# Designing a minibinder against a biotin carboxyl carrier protein

The target is the biotin carboxyl carrier subunit of a Bacteroidota acetyl-CoA carboxylase, or possibly one domain of it.

Target sequence: MATLGIGAGAGAVVPELKAPMPGMVLNLLVEPGQEVAKGDPVIVLEAMKMENVIKAPGDARVKALNVATGTAVEKGHLLITFEAR

Starting binder, 91 residues: SEEEERRRALRIFDRAFGEAFEEFARREPLDFETEEDLMRIFAEEMEDELSRIFEEALRRFPLPENELYRLYSRASKRYLSRAYRRLKRRR

Predicted complex (target, then binder):
């Protein structure tokens, strides 16, 4: 368990979002500096010819977008870095 | 040539997806309605193998990653469309 996430839930900061599978980034739905809530759509990833909307894993502010549209990614590829709101 | 590398990559992907699908079909009773259902179930059940197929191709083929992914994606769709049609012919 992360030391910052005592009783972790919607208020805990997840520092990174990584690709759950190989795919192609179709759309970036957020920008650096944007605040997001858990469950907010952040990226659309094409995998196996299906669109997958990737959601924010917790309440946070977008620190950096580590991919661009048209970028192929493999599982575990860093997509977004987050910071505390 | 790059064209020869693309053709080789497609053939390798097609063979690898075929092998992965045969393993998948041996292990699971297949309960699907649409091609998309089959693709989703296959992707979920064989996630590790499918990821490995792409990762190894990145190391093996001197092609841009985006191009290699497009070949991977095309081969997977082509194979699964054929597999879907074959399975739906049963009554």
């Amino acid at each position: 368990m992360a030391t910052l996430g005592i009783g972790a839930g919607a208020g805990a900061v997840v520092p990174e979002l990584k690709a759950p599978m190989p795919g192609m980034v179709l759309n970036l739905l957020v920008e650096p500096g944007q605040e997001v809530a858990k469950g907010d759509p952040v990226i659309v990833l094409e995998a196996m010819k299906m669109e997958n909307v990737i959601k924010a894993p917790g309440d946070a502010r977008v620190k950096a977008l580590n991919v661009a549209t048209g970028t192929a990614v493999e599982k575990g590829h860093l997509l977004i870095t987050f910071e505390a709101r | 040539s790059e064209e020869e590398e693309r053709r080789r990559a497609l053939r390798i992907f097609d063979r690898a997806f075929g092998e992965a699908f045969e393993e998948f079909a041996r292990r699971e009773p297949l309960d699907f309605e649409t091609e998309e259902d089959l693709m989703r179930i296959f992707a979920e059940e064989m996630e590790d193998e499918l990821s490995r197929i792409f990762e190894e191709a990145l190391r093996r083929f001197p092609l841009p990653e985006n191009e290699l992914y497009r070949l991977y994606s095309r081969a997977s769709k082509r194979y699964l469309s054929r597999a879907y049609r074959r399975l739906k012919r049963r009554r």

The site spans target P20 to M24, E46 to N52 and G70 to K75, mixing strands and loops. All structures and binding outcomes here are computational predictions, and none has been measured. Each variant is compared with the template, the best design so far.

## Helices 2 and 3 and the target's methionines

The first variant is M39->Y/S76->F, in binder helices 2 and 3. The starting design has no reliable pose, so neither old residue has assignable contacts. The pair is expected to hurt. Docking remains uncertain, leaving no structural explanation.

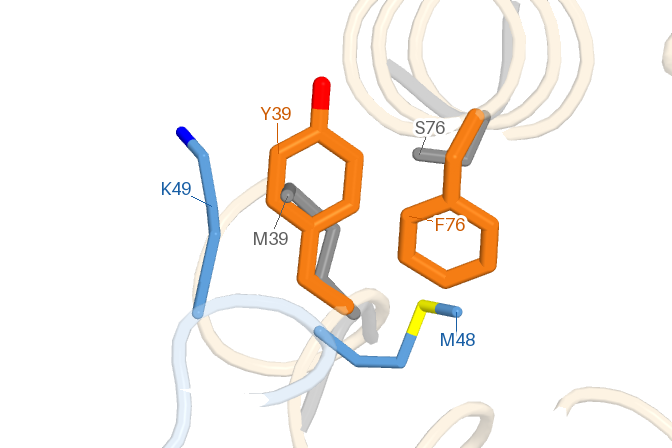
M39->Y/S76->F near target M48 and K49, with the old binder overlaid on the new pose, old side chains gray, new ones orange and target residues blue. In every panel, a dashed line is a polar contact in that particular model; the description keeps to bonds found in a majority of the models.

M39->V/A43->M alters two helix 2 positions in the same unplaced binder. This is expected to help, and it becomes the template. A defined pose emerges, with V39 against target M48 and M50, and M43 against target M21, A47 and M48. Together they probably make a nonpolar surface that suits these flexible methionines.

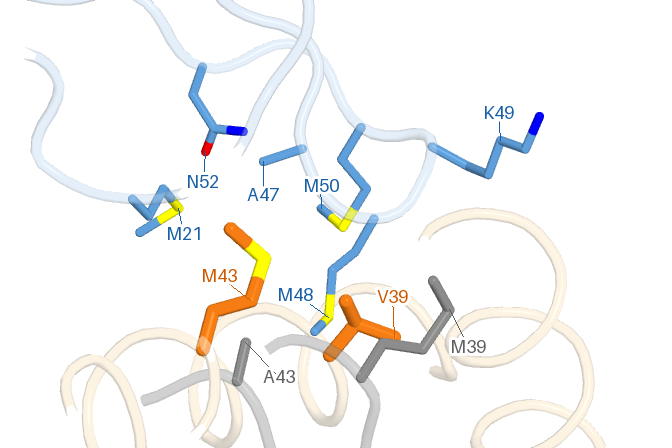
M39->V/A43->M with target M21, A47, M48 and M50.

## Helix 3 and the preceding loop

Y69->Q/Y72->V replaces two helix 3 tyrosines. Y69 lies against target P22, G23, M24, E46 and A72 and hydrogen-bonds to both the backbone and side chain of E46, while Y72 rests on target P22. The change is expected to hurt badly. The binder no longer docks convincingly, plausibly because the smaller side chains cannot cover that surface.

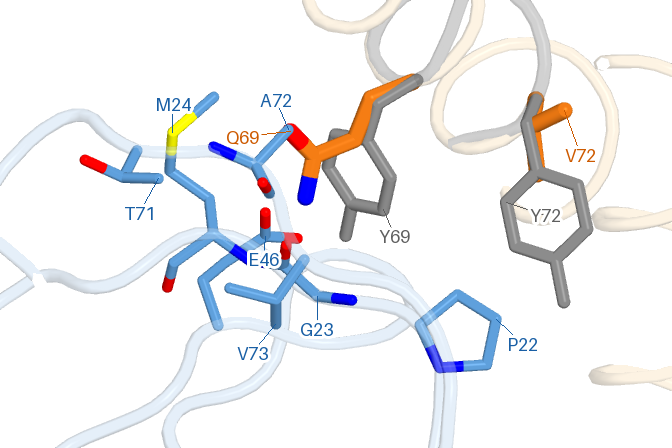
Y69->Q/Y72->V overlaid on the earlier pose, near target P22, M24, E46 and A72.

In P64->S/S73->R, the loop proline has no consistent target contact, and the helix 3 serine grazes target E46, M48 and K49. We expect these edits to hurt greatly. No dependable pose survives. Arginine may crowd the interface, or losing proline may loosen the loop.

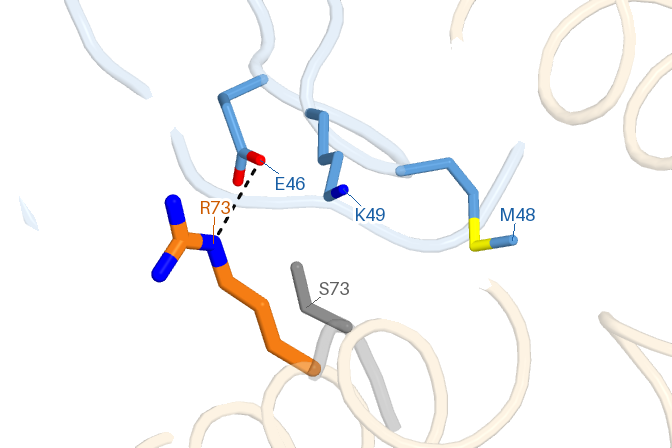
S73->R beside target E46, M48 and K49.

N66->I/Y69->W changes the tyrosine that bonds to target E46, along with a helix 3 asparagine that hydrogen-bonds to the target backbone at G70 and A72. It is expected to hurt severely. The placement becomes unreliable, perhaps because isoleucine's side chain cannot hydrogen-bond and tryptophan is bulkier and lacks the hydroxyl.

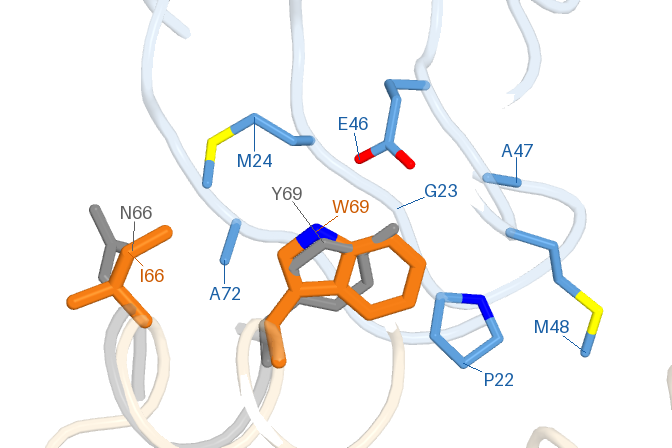
N66->I/Y69->W overlaid on the earlier pose, near target G23, M24, E46 and A72.

## Around target P22, E74 and K75

F54->Y adds a hydroxyl to a helix 2 ring that sits against target P22 and E74. The edit is expected to help and joins the template. Tyrosine keeps the same partners, so the contacts do not explain the gain.

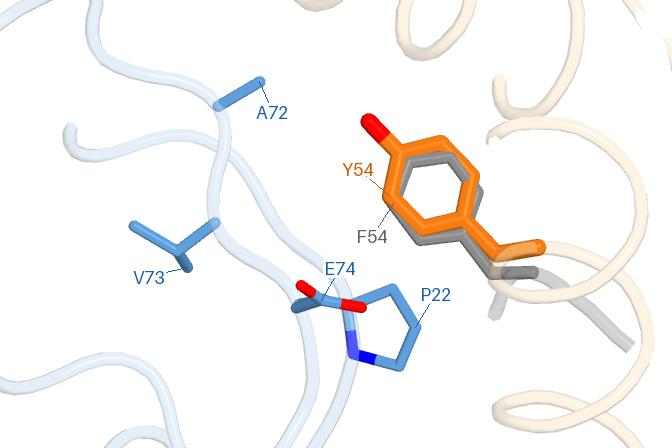
F54->Y beside target P22 and E74.

E47->K/D48->F replaces two helix 2 acids. Binder E47 brushes target P20, M21 and K75, and binder D48 forms a salt bridge with K75. Here the edits are expected to hurt substantially. The pose becomes uncertain, possibly because the target lysine loses both acidic neighbors and gains a positive one.

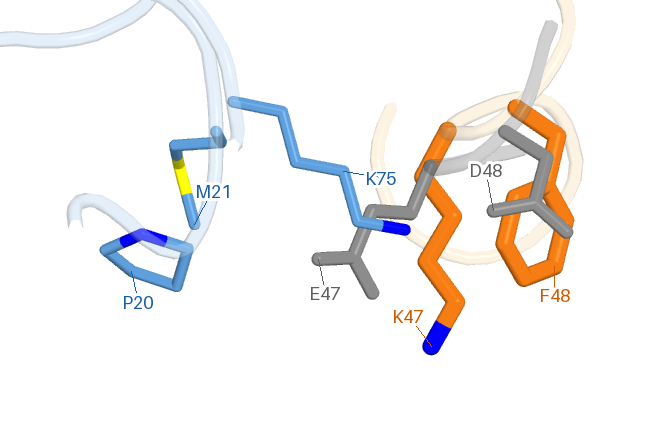
E47->K/D48->F near target P20, M21 and K75.

Y54->F/E65->P restores phenylalanine against target P22 and E74 and replaces a glutamate at the start of helix 3 that skims target A72, V73 and E74. The combination is expected to help and is carried forward. F54 keeps both contacts, while P65 only brushes target A72. Since P65 alone distinguishes this design from the earlier F54 template, proline is the likely contributor, perhaps by stiffening the helix start or removing an acid near target E74.

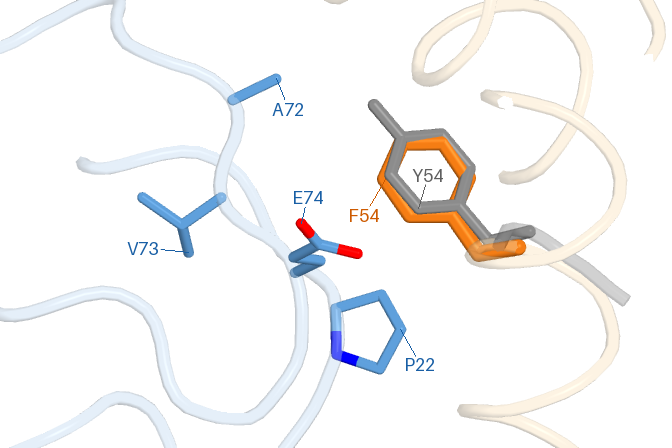
Y54->F with target P22, A72, V73 and E74.

## Along target E46 to M50

R40->M/R74->E removes two arginines: R40 in helix 2 leans on target M50, and binder R74 in helix 3 just reaches target K49. This pair is expected to hurt. Both replacements keep those contacts, and the new glutamate makes no salt bridge, so the cause is unclear.

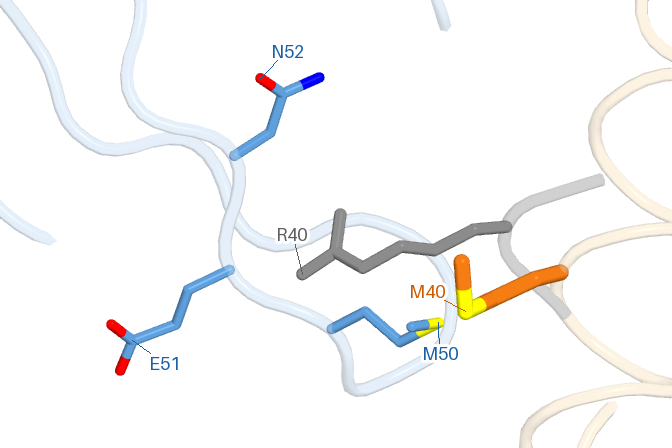
R40->M near target M50, E51 and N52.

S73->G removes a helix 3 side chain that, in the current template, hydrogen-bonds to target E46. On its own, it is expected to hurt a great deal. Glycine makes no lasting contact, and binder Y69 stops packing against E46. The lost bond and glycine's poor helix propensity probably both matter. Taken with the arginine variant, this suggests a need for a small polar residue.

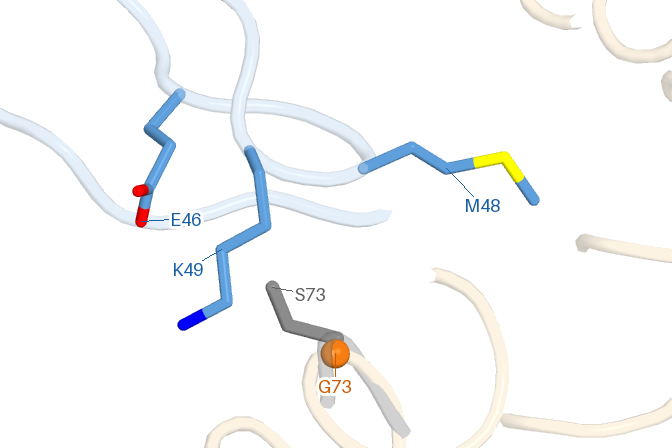
S73->G near target E46, M48 and K49.

E36->D/R40->G/L58->I involves three helix 2 residues, the first two resting on target M50 and the leucine on target E74. Together they are expected to hurt markedly. D36 gains a salt bridge to target K49 and binder Y72 reaches target M48, but G40 and I58 retain only glancing contacts. Binder V39 also leaves target M48, and Y69 loses packing on target P22 and E46. The new contacts apparently cannot repay this wider loosening.

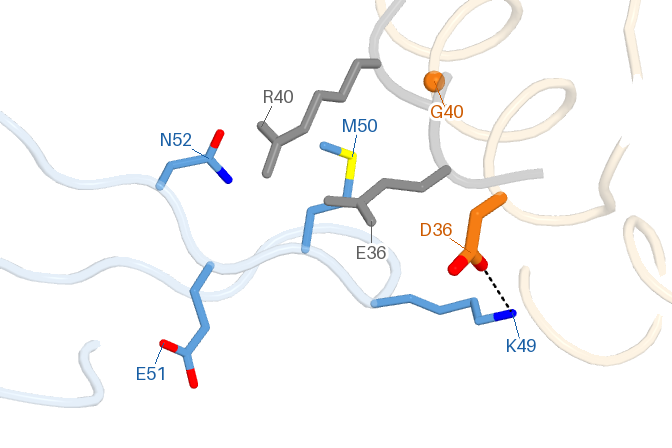
E36->D/R40->G near target K49, M50 and N52.

Next is L50->I/K77->E/S81->R. Binder L50 in helix 2 touches target M48, while in helix 3, K77 lies against target K49 and S81 has no regular partner. The set is expected to help, giving a new template. I50 still meets M48, R81 stays uninvolved, and E77 adds a salt bridge to K49, although Y69 loses packing on target E46. Turning like charges into an opposite pair is an attractive explanation, but no variant isolates it.

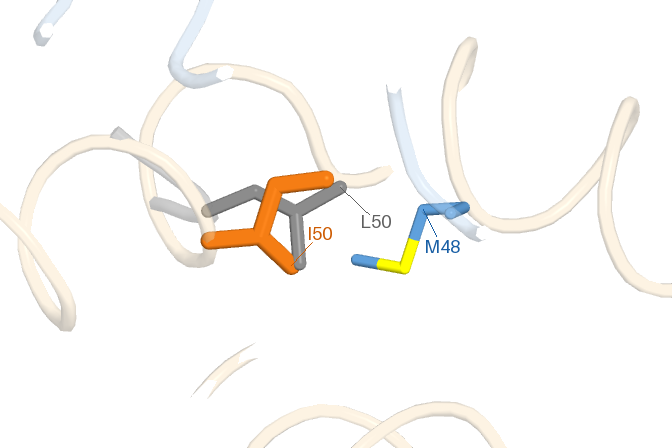
L50->I beside target M48.

## The two ends of the site

E55->R/Y79->Q changes a helix 2 acid close to the like charge of target E74, and a helix 3 tyrosine with no stable target contact. These edits are expected to help and are kept. R55 only grazes E74 and Q79 finds no partner, so any electrostatic benefit may come from relieving repulsion. Packing on target M48 also shifts, from binder F17 and I50 to F42.

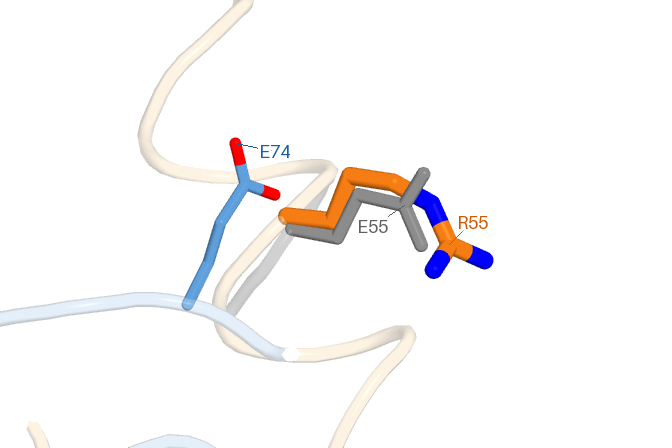
E55->R beside target E74.

Y69->L/S76->I returns to helix 3, where Y69 covers target G23, M24 and A72 and bonds to target E46, and S76 lightly touches target M48. We expect it to hurt heavily. There is no trustworthy pose. Leucine is hydrophobic but cannot supply tyrosine's hydrogen bonds, which may be the problem.

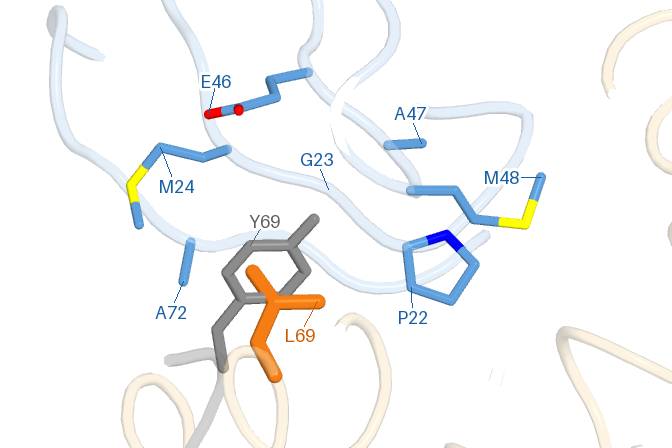
Y69->L among target G23, M24, E46 and A72.

N66->Y/Y69->V/S76->I alters those same two residues plus the asparagine bonded to the backbone of target G70 and A72. This too is expected to hurt badly. Docking is again unresolved, plausibly because both hydrogen-bonding anchors are disturbed at once.

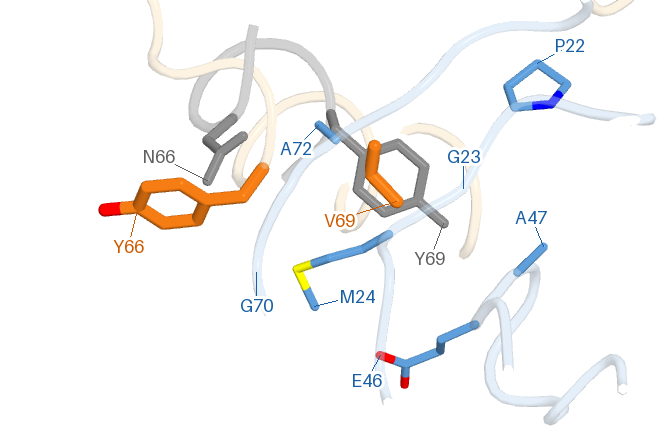
N66->Y/Y69->V near target M24, E46, G70 and A72.

S51->Q lengthens a helix 2 residue tucked against target P22 and K75. The substitution is expected to hurt. Glutamine keeps its packing on K75 and hydrogen-bonds to that residue's backbone and to target E74, but leaves P22. The close fit of a small residue may be worth more than these new bonds.

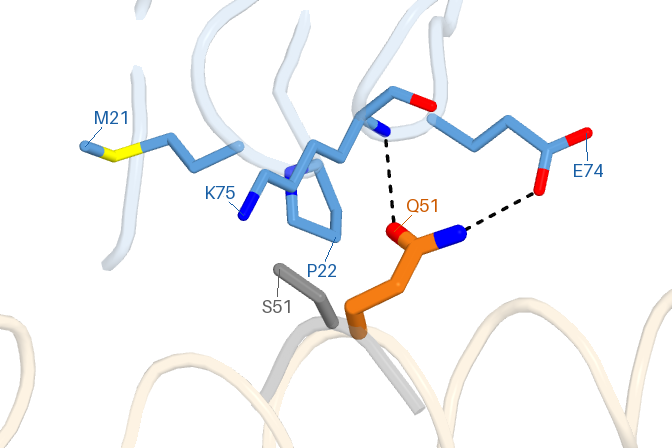
S51->Q with target P22, E74 and K75.

In E36->T/F42->Y, both in helix 2, the glutamate rests on target M50 and the phenylalanine on target M48. The pair is expected to hurt. Y42 keeps its contact, whereas T36 hardly reaches M50. Shortened reach, or a hydroxyl in nonpolar surroundings, could be responsible.

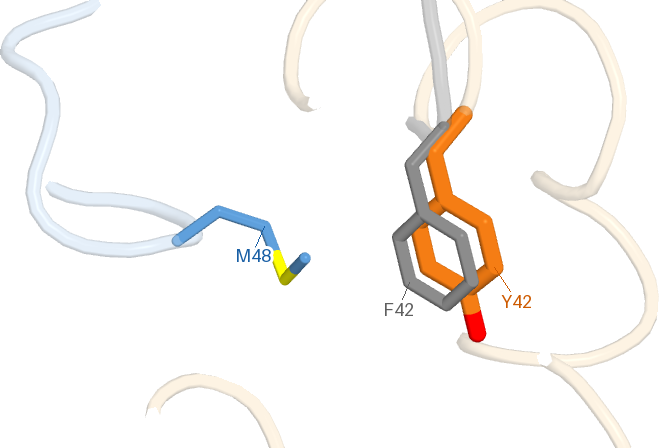
F42->Y beside target M48.

## What this target wants

The best design is the template left by E55->R/Y79->Q. It has a confidently modelled interface and is predicted to bind far better than the start.

Its sequence: SEEEERRRALRIFDRAFGEAFEEFARREPLDFETEEDLVRIFMEEMEDEISRIFREALRRFPLPPNELYRLYSRASERQLRRAYRRLKRRR

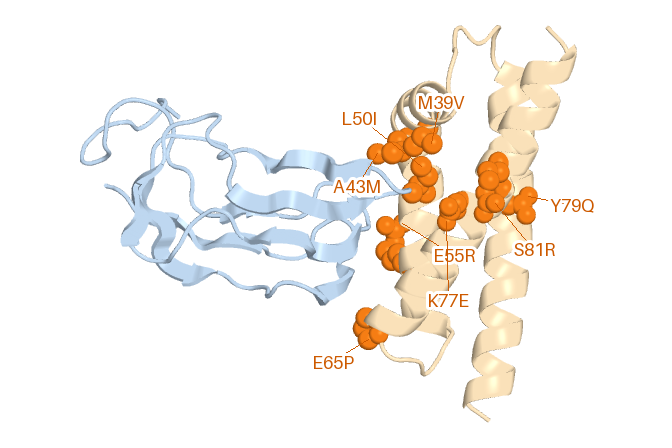
The whole final complex, with the target pale blue, the binder pale orange and side chains that differ from the start as orange spheres.

The predictions favor nonpolar packing around target M21, M48 and M50, supplied by binder F21, V39, F42 and M43, with long side chains at 36 and 40. Target P22 is best covered by a small binder residue at 51 and aromatic rings at 54 and 72, with L58 nearby against target E74.

They also favor keeping binder N66 for the target backbone, Y69 for packing and hydrogen bonds to target E46, and serine at 73. Every Y69 replacement loses a reliable pose, though each comes with other edits. For charge, the preferred binder has acids at 47 and 48 near target K75 and at 77 facing target K49, with P65 and R55 replacing acids near target E74.

The models argue against like charges across the interface, glycine in the contacting helices, and giving up close packing for an extra hydrogen bond or salt bridge.